# Designing a minibinder for the flagella synthesis protein FlgN

The site on FlgN poses a problem of mixed chemistry. It stretches along several helices, where leucines, isoleucines and methionines lie among amides and charged side chains. A binder has to cover the oily patches without burying polar groups that lack a partner.

Target sequence: MAALQSLVEFQLKNADELSELLKKEQGAIAQRISKDIEALARQKNTLIIQLQQTDERIGRHPDVESLKTEPELSQLVDQIRQLIAECQQVNAINGEALQRAQLSFHKLNNLMKQSQGKMGMTYTAEGHTRNISTLGTNLKA

Starting design, a helical minibinder of 84 residues: DEKTEDETEDEELLKWVKKFLKFIKKREKKEKKDDEDEEERLKEIFKKLKKNFQKFQKKLKRLWISTQIADEFLEASQLVRIHR

Structure prediction before any mutation:
Amino acid sequence: MAALQSLVEFQLKNADELSELLKKEQGAIAQRISKDIEALARQKNTLIIQLQQTDERIGRHPDVESLKTEPELSQLVDQIRQLIAECQQVNAINGEALQRAQLSFHKLNNLMKQSQGKMGMTYTAEGHTRNISTLGTNLKA
Amino acid sequence: DEKTEDETEDEELLKWVKKFLKFIKKREKKEKKDDEDEEERLKEIFKKLKKNFQKFQKKLKRLWISTQIADEFLEASQLVRIHR
């Protein structure tokens, strides 16, 4: 059975890697780069599985109570908790950005349907501006 | 090569979006005096955009699912899950 400190240090490394990956994901979503987006999703899923498994191993460790009583372990746990909280914030931001990106493409699809249904292209600047202006630049909070 | 195929799909999407925007700008200038060749071009542009748009939406859906899975774990593991 691996030493508890080694498991906790590994989990800290995993949490730090997830934090860095989520920041890369944030940039990829902002730039609408679909190639990087899929690669990041696969890497993220792999890290999440590893975090889950390590969390389970820590929870089953015979010395798990020392996480609260040993100062060095308690300090590492606090660092992990800080990183997890940061990951939660960035992941929520990324989720909102993804929803806006999906809505922008939905709006473009509706504009295309309106253009097909109306021969002669009678669109006004208002309809065109409302739908297209959000396609590639809308990253407001 | 899957890498090359993915790059081609992204480039196709951008290409057809640009053609669509150019076409819309041209039609706004022409005061709605259409001919048959423009209608055929518009139909082709829409067909290509719709196809590439659907491919890109699938990629975004996969990342969205991954984000929801990450959210579930991060919420559950906020305190290093199991204590005793």

All structures here are predictions, and the binding outcomes are computed from them rather than measured. Each candidate makes several replacements in the binder and is compared with the reference, the best design so far. Because the replacements come together, explanations are inferences.

## 1. I24T + A70T + L74Y

In the starting design, I24 on helix 2 grazes target S115. On helix 3, A70 rests against target I48, and L74 against target I84, C87 and Q88.

Predicted affinity decreases, and the reference stays. No reliable pose emerges, so the new contacts are unknown. A polar threonine or a bulky tyrosine may fit poorly beside the target's isoleucines.

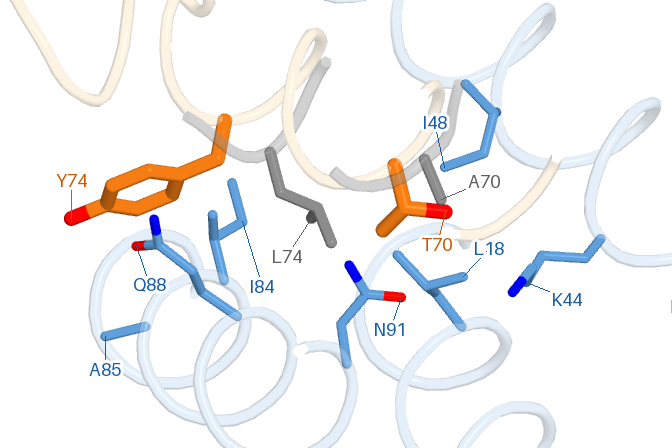
L74Y and A70T near target I48, I84, Q88 and N91, with old side chains in gray, new ones in orange and target residues in blue. Only one of the repeated predictions is pictured each time, with dashes for its possible hydrogen bonds; only those that persist from model to model count as bonds in the text.

## 2. K59S + L74E + R84K

Binder K59 lies against target E38, and L74 covers the patch around target I84. The terminal R84 has no lasting contact.

The modelled interaction gets weaker, so these replacements are dropped. The complex is too uncertain to read, but glutamate would bring charge to a partly nonpolar patch, and serine would remove a positive charge near target E38.

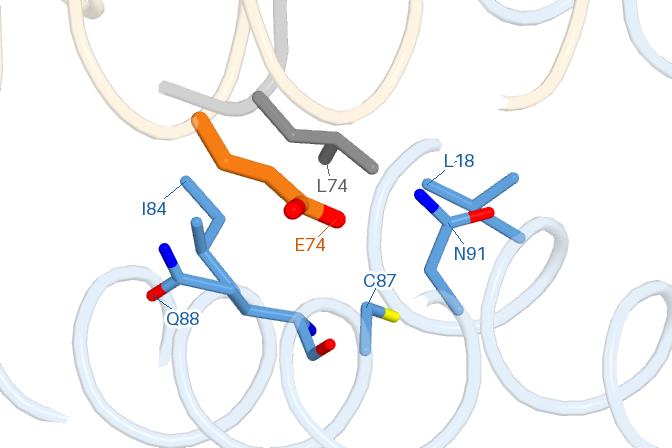
L74E with target L18, I84, C87, Q88 and N91.

## 3. R27Y + F46I + A70F

R27, on binder helix 2, has no regular partner. On helix 3, F46 meets target M112, S115 and Q116, while A70 reaches only target I48.

Computed binding goes up, and this candidate becomes the reference. Y27 finds target M119, and I46 keeps target M112 and Q116. F70 spreads across target L18, I48, C87, Q88 and N91. The ring plausibly fills a hollow that alanine leaves empty, although the gain belongs to the whole set.

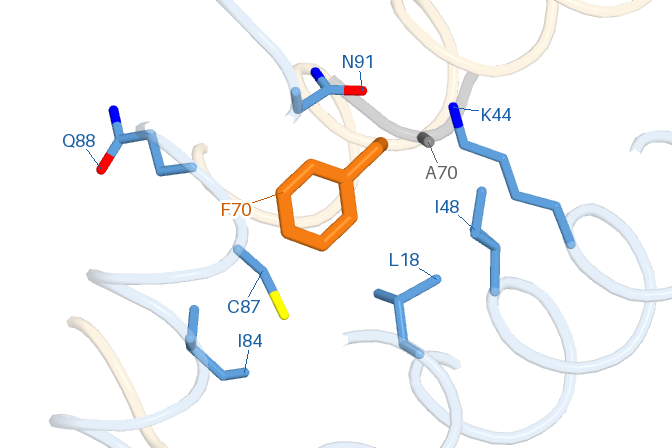
A70F among target L18, I48, C87, Q88 and N91.

## 4. E7R + F53H + L63Y

Binder E7, in a loop, forms a salt bridge with target K35. F53 lies on target F105, L108 and M112, and L63 nestles among target E25, I29, I37, A41 and L98.

The combination is predicted to be strongly deleterious and is discarded. With no dependable pose, several causes remain open: arginine could repel target K35, histidine is polar for its oily surroundings, and tyrosine may be too large for the leucine's niche.

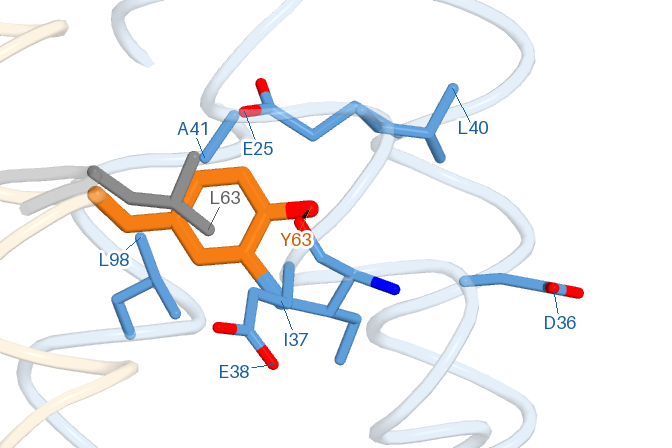
L63Y with target E25, I37, E38, A41 and L98.

## 5. D10A + L63D + F70D

D10, on binder helix 2, touches target I33 and hydrogen-bonds to the backbone of target S34. L63 and F70 cover the nonpolar patches around target I37 and I48, respectively.

Predicted affinity decreases sharply, leaving the reference in place. The binder has no trustworthy placement. Burying aspartates where hydrocarbon sat would be costly because they must shed water, and alanine cannot make D10's side-chain hydrogen bonds.

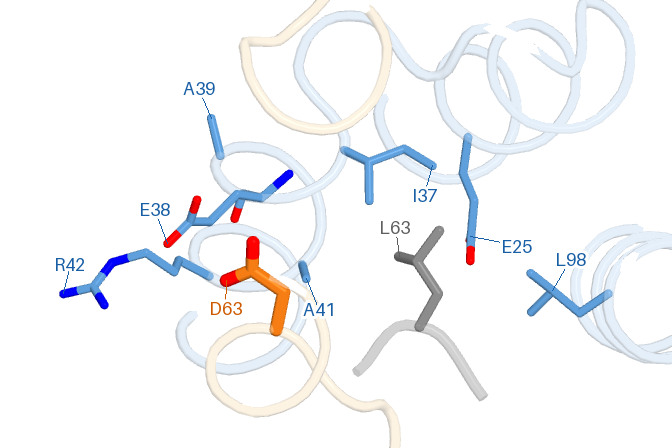
L63D with target E25, I37, A41 and L98, the variant laid onto the earlier design's pose.

## 6. I46Y + I69E + L79F

Binder I46 contacts target M112 and Q116, and I69 leans on target I48. On helix 4, L79 sits against target I58, V77 and I80, its backbone hydrogen-bonded to target D55 and R81.

Computed binding goes down, and the reference is kept. In a shifted pose, Y46 adds a hydrogen bond to target Q116, but E69 only skims target I48. F79 reaches target Q11 while losing target V77 and the R81 bond. The lost packing may outweigh the new contacts.

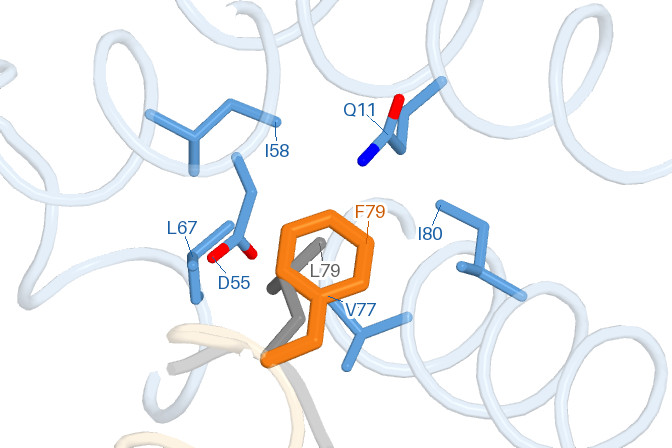
L79F among target Q11, D55, I58, V77 and I80.

## 7. D10E + K50R + K59S

Binder D10 holds target I33 and the S34 backbone. K50 lies along target M112, and K59 now along target I37.

This set is predicted to be deleterious and is not retained. Each new residue makes a hydrogen bond to the target: E10 to S104, R50 to Q116 and S59 to the S34 backbone. However, E10 leaves aspartate's former partners, and binder I46 loses target M112. The new bonds apparently do not compensate.

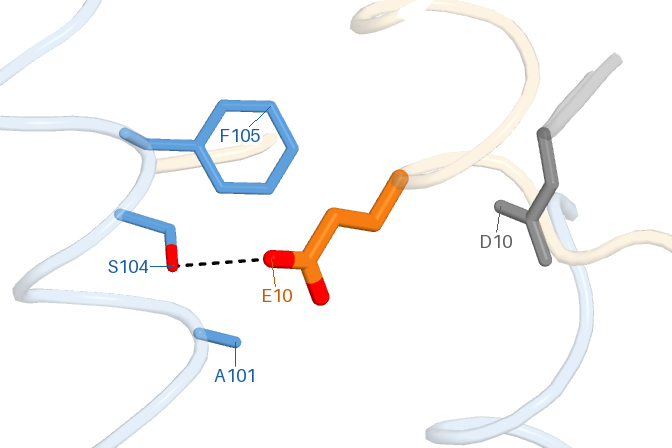
D10E with target A101, S104 and F105, the old binder laid onto the new pose.

## 8. K50M + Q57E + L60Y

All three positions lie on binder helix 3. K50 touches target M112, Q57 target F105, and L60 target L98.

The modelled interaction gets much stronger, making this the new reference. M50 extends over target M112, K113 and Q116. E57 hydrogen-bonds to target Q102 and H106, and Y60 spans target I37, L98, A101, Q102 and F105. Broader packing beside well-placed polar bonds probably explains the gain, though no replacement is tested alone.

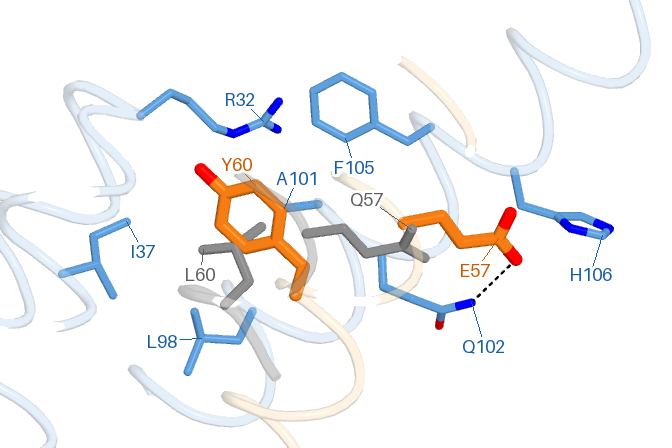
L60Y and Q57E with target I37, L98, A101, Q102, F105 and H106.

## 9. I24V + E40K + K43N

These binder positions are peripheral. I24 brushes target T129, K43 brushes target M119, and E40 has no persistent contact.

Predicted affinity is essentially unchanged, so the reference stands. V24 still grazes target T129, N43 skims target Q116 and G117, and K40 stays unengaged. Even a charge reversal seems tolerable this far from the main contacts.

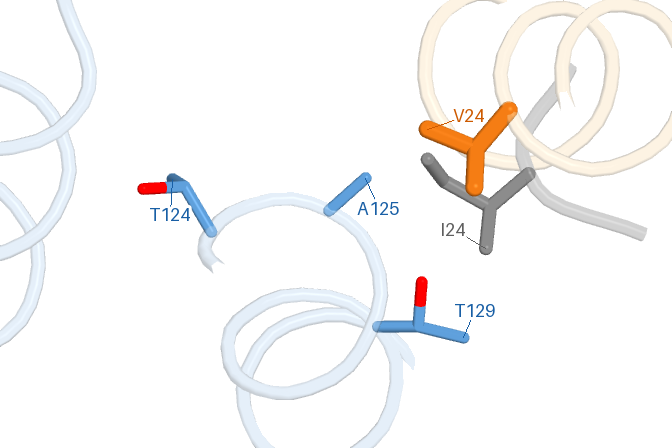
I24V near target T124, A125 and T129.

## 10. L14I + V80W + I82L

Binder L14, on helix 2, is in slight contact with target G136. On helix 4, V80 just reaches target R81, and I82 target K68.

Computed binding goes down steeply, and the candidate is rejected. W80 settles against target R81, L82 grazes it, and I14 has no steady partner. The pose moves, separating binder L13 from target F105 and binder F20 from target I132. The local contacts do not explain so large a loss.

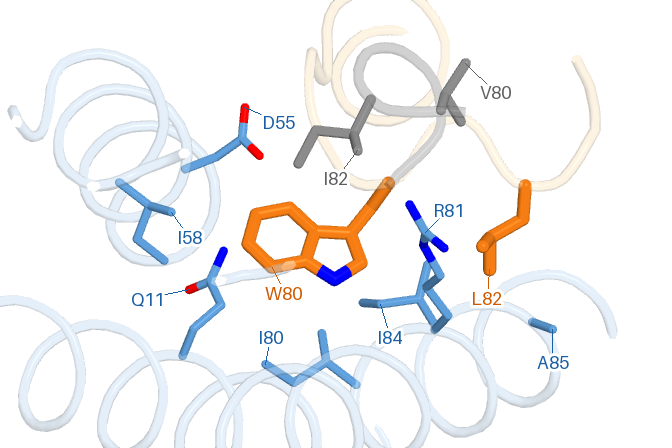
I82L and V80W near target I80, R81 and I84, the old binder laid onto the new pose.

## 11. V17A + E38K + W64F

Binder V17 rests on target I132, and W64 covers target G95, L98 and Q99. The binder's own E38 makes no sustained contact.

The modelled interaction gets far weaker, and the reference remains. F64 keeps the same partners and K38 stays free, but A17 only brushes target L108. The binder shifts, and its D10 loses the bond to the target's S34 backbone. The smaller side chains at 17 and 64 may leave gaps.

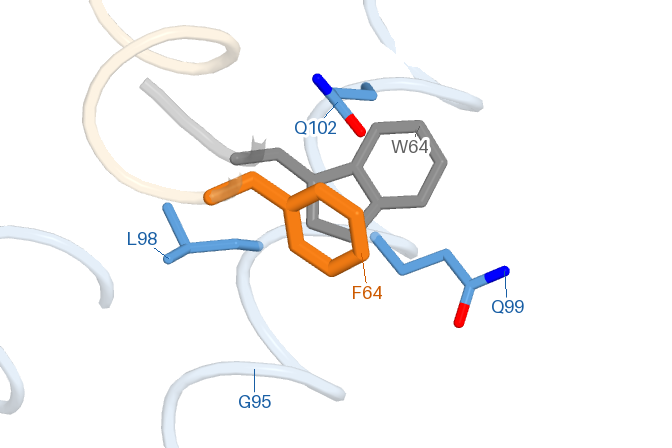
W64F against target G95, L98, Q99 and Q102.

## 12. L21Y + Y27Q + I82Q

On binder helix 2, L21 meets target I132 and S133, and Y27 meets target M121. I82 lightly touches target K68.

Predicted affinity decreases greatly, so none of these is kept. In the altered pose, Y21 lies on target G136 and L139, Q27 has no stable partner, and Q82 grazes target R81. Losing helix 2's original nonpolar contacts is a plausible cause.

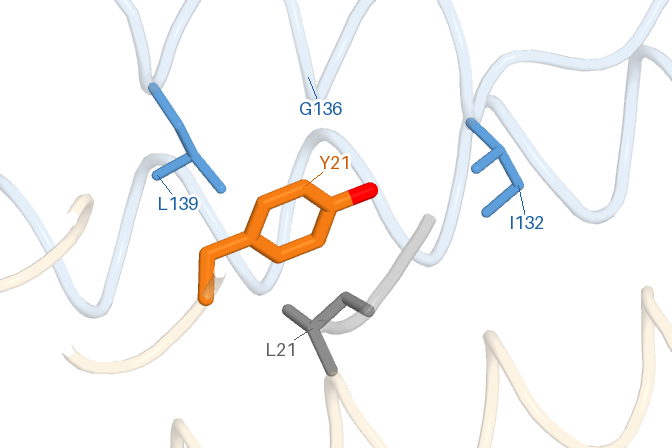
L21Y with target I132, G136 and L139, the old binder laid onto the new pose.

## 13. E28M + F53W + S77Y

Binder F53 is surrounded by target F105, L108, N109, M112 and L135. S77, in a loop, hydrogen-bonds to target D55, while E28 has no steady partner.

These replacements are predicted to be highly deleterious and are set aside. The pose changes: W53 retains most neighbors but loses target L135, Y77 bonds to target Q11 instead of D55, and M28 skims target S133. Given the histidine candidate too, position 53 may need phenylalanine's particular size and nonpolar character.

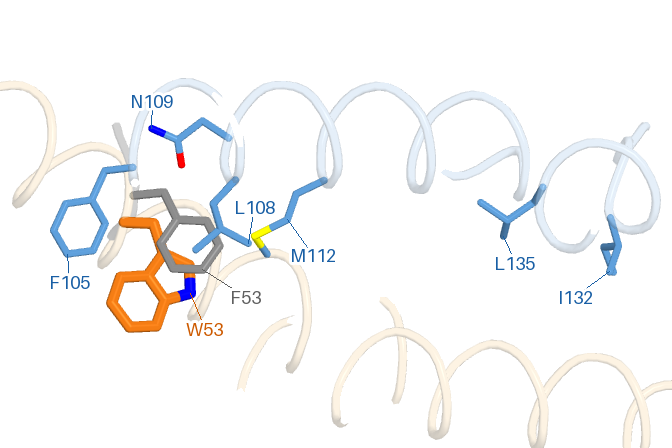
F53W among target F105, L108, N109, M112 and L135.

## 14. D10E + F20Y + W64K

Binder D10 now hydrogen-bonds to target S34 and to the backbone of S34 and K35. F20 lies on target I132, and W64 on the surface around target L98.

Computed binding goes down substantially, and the reference holds. In a displaced pose, E10 forms a salt bridge with target R32, Y20 bonds to target S115, and K64 to target Q102. These polar links seem a poor exchange for aromatic packing and aspartate's short-range bonds.

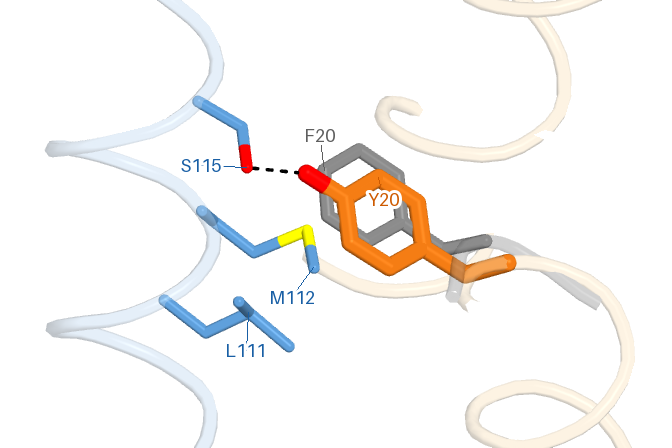
F20Y with target L111, M112 and S115, the old binder laid onto the new pose.

## 15. L21P + E57Q + F73L

Binder L21 contacts target I132 and S133, and E57 bonds to target Q102 and H106. F73, on helix 3, covers target I48, L51 and Q52.

The modelled interaction gets markedly weaker, so the candidate goes no further. As the pose shifts, P21 moves to target L111, Q57 keeps only target F105, and L73 only target I48. Proline may distort helix 2, compounding the lost bonds and reduced packing.

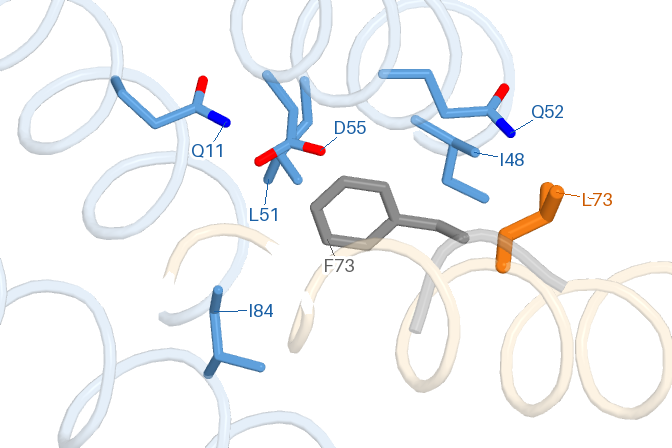
F73L near target I48, L51 and Q52.

## 16. I24W + Y60I + W64S

Binder I24 barely reaches target T129. Y60 and W64, a helical turn apart, together cover target L98 and its neighbors.

A large decrease in predicted affinity leaves the reference unchanged. The binder repositions, with W24 on target L111 and S115. I60 retains only target L98 and Q102, which S64 merely grazes. Removing both rings probably uncovers more than the added tryptophan can make up for.

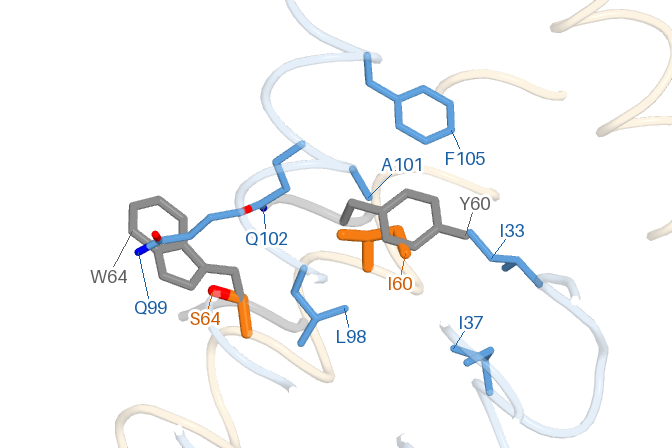
Y60I and W64S with target I37, L98, Q99, Q102 and F105.

## 17. I24D + E57H + L74Y

Binder I24 sits at the edge near target T129, E57 pairs with target Q102 and H106, and L74 touches target Q88.

Computed binding goes down by a wide margin, and the set is not adopted. In a shifted pose, D24 has no steady contact and Y74 adds target I84. H57 keeps the bond to target Q102 but loses H106. Glutamine also lacks that bond, suggesting that a carboxylate suits the target histidine best.

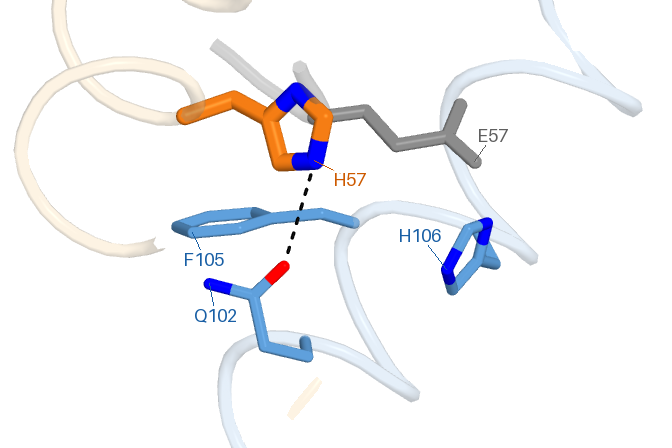
E57H with target Q102, F105 and H106.

## What the predictions favor

The best design is candidate 8, which carries R27Y + F46I + K50M + Q57E + L60Y + A70F. Its modelled interaction is much stronger than the starting design's, and its interface is predicted with confidence.

Final design: DEKTEDETEDEELLKWVKKFLKFIKKYEKKEKKDDEDEEERLKEIIKKLMKNFQKFEKKYKRLWISTQIFDEFLEASQLVRIHR

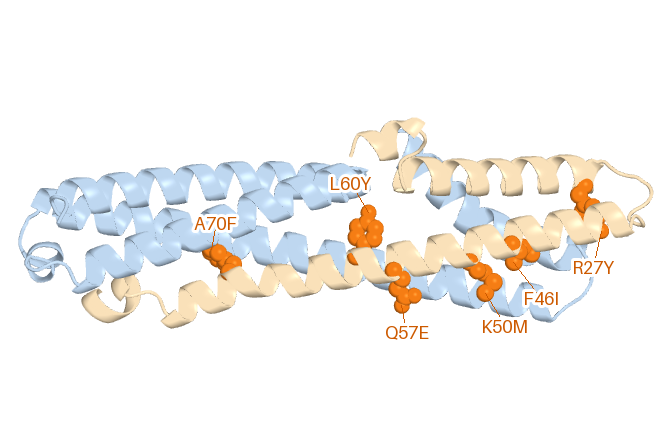
The whole final complex, with the target in pale blue, the binder in pale orange and side chains that differ from the start as orange spheres.

Binder helix 3 carries most of the interface, and the predictions favor a run of aromatic side chains along it. F53 lies by target F105 and L108, Y60 and W64 around target L98, and F70 and F73 around target I48. Flexible or branched nonpolar residues complete this face, with I46 and M50 on target M112 and L63 by target I37. On helix 2, V17, F20 and L21 cover target I132, and Y27 meets target M121. On helix 4, L79 fits against target I58 and I80.

The favored polar residues have specific partners: binder D10 at target S34 and K35, E57 at target Q102 and H106, K59 at target E38, and S77 at target D55. Binder positions 40 and 43 appear tolerant, as does valine at 24.

The predictions argue against putting charge on the nonpolar patches, shrinking the rings at 60, 64 and 73, enlarging residues 53 and 63, placing proline in helix 2, or trading packing for a new hydrogen bond. Each preference is inferred from grouped replacements and remains untested by experiment.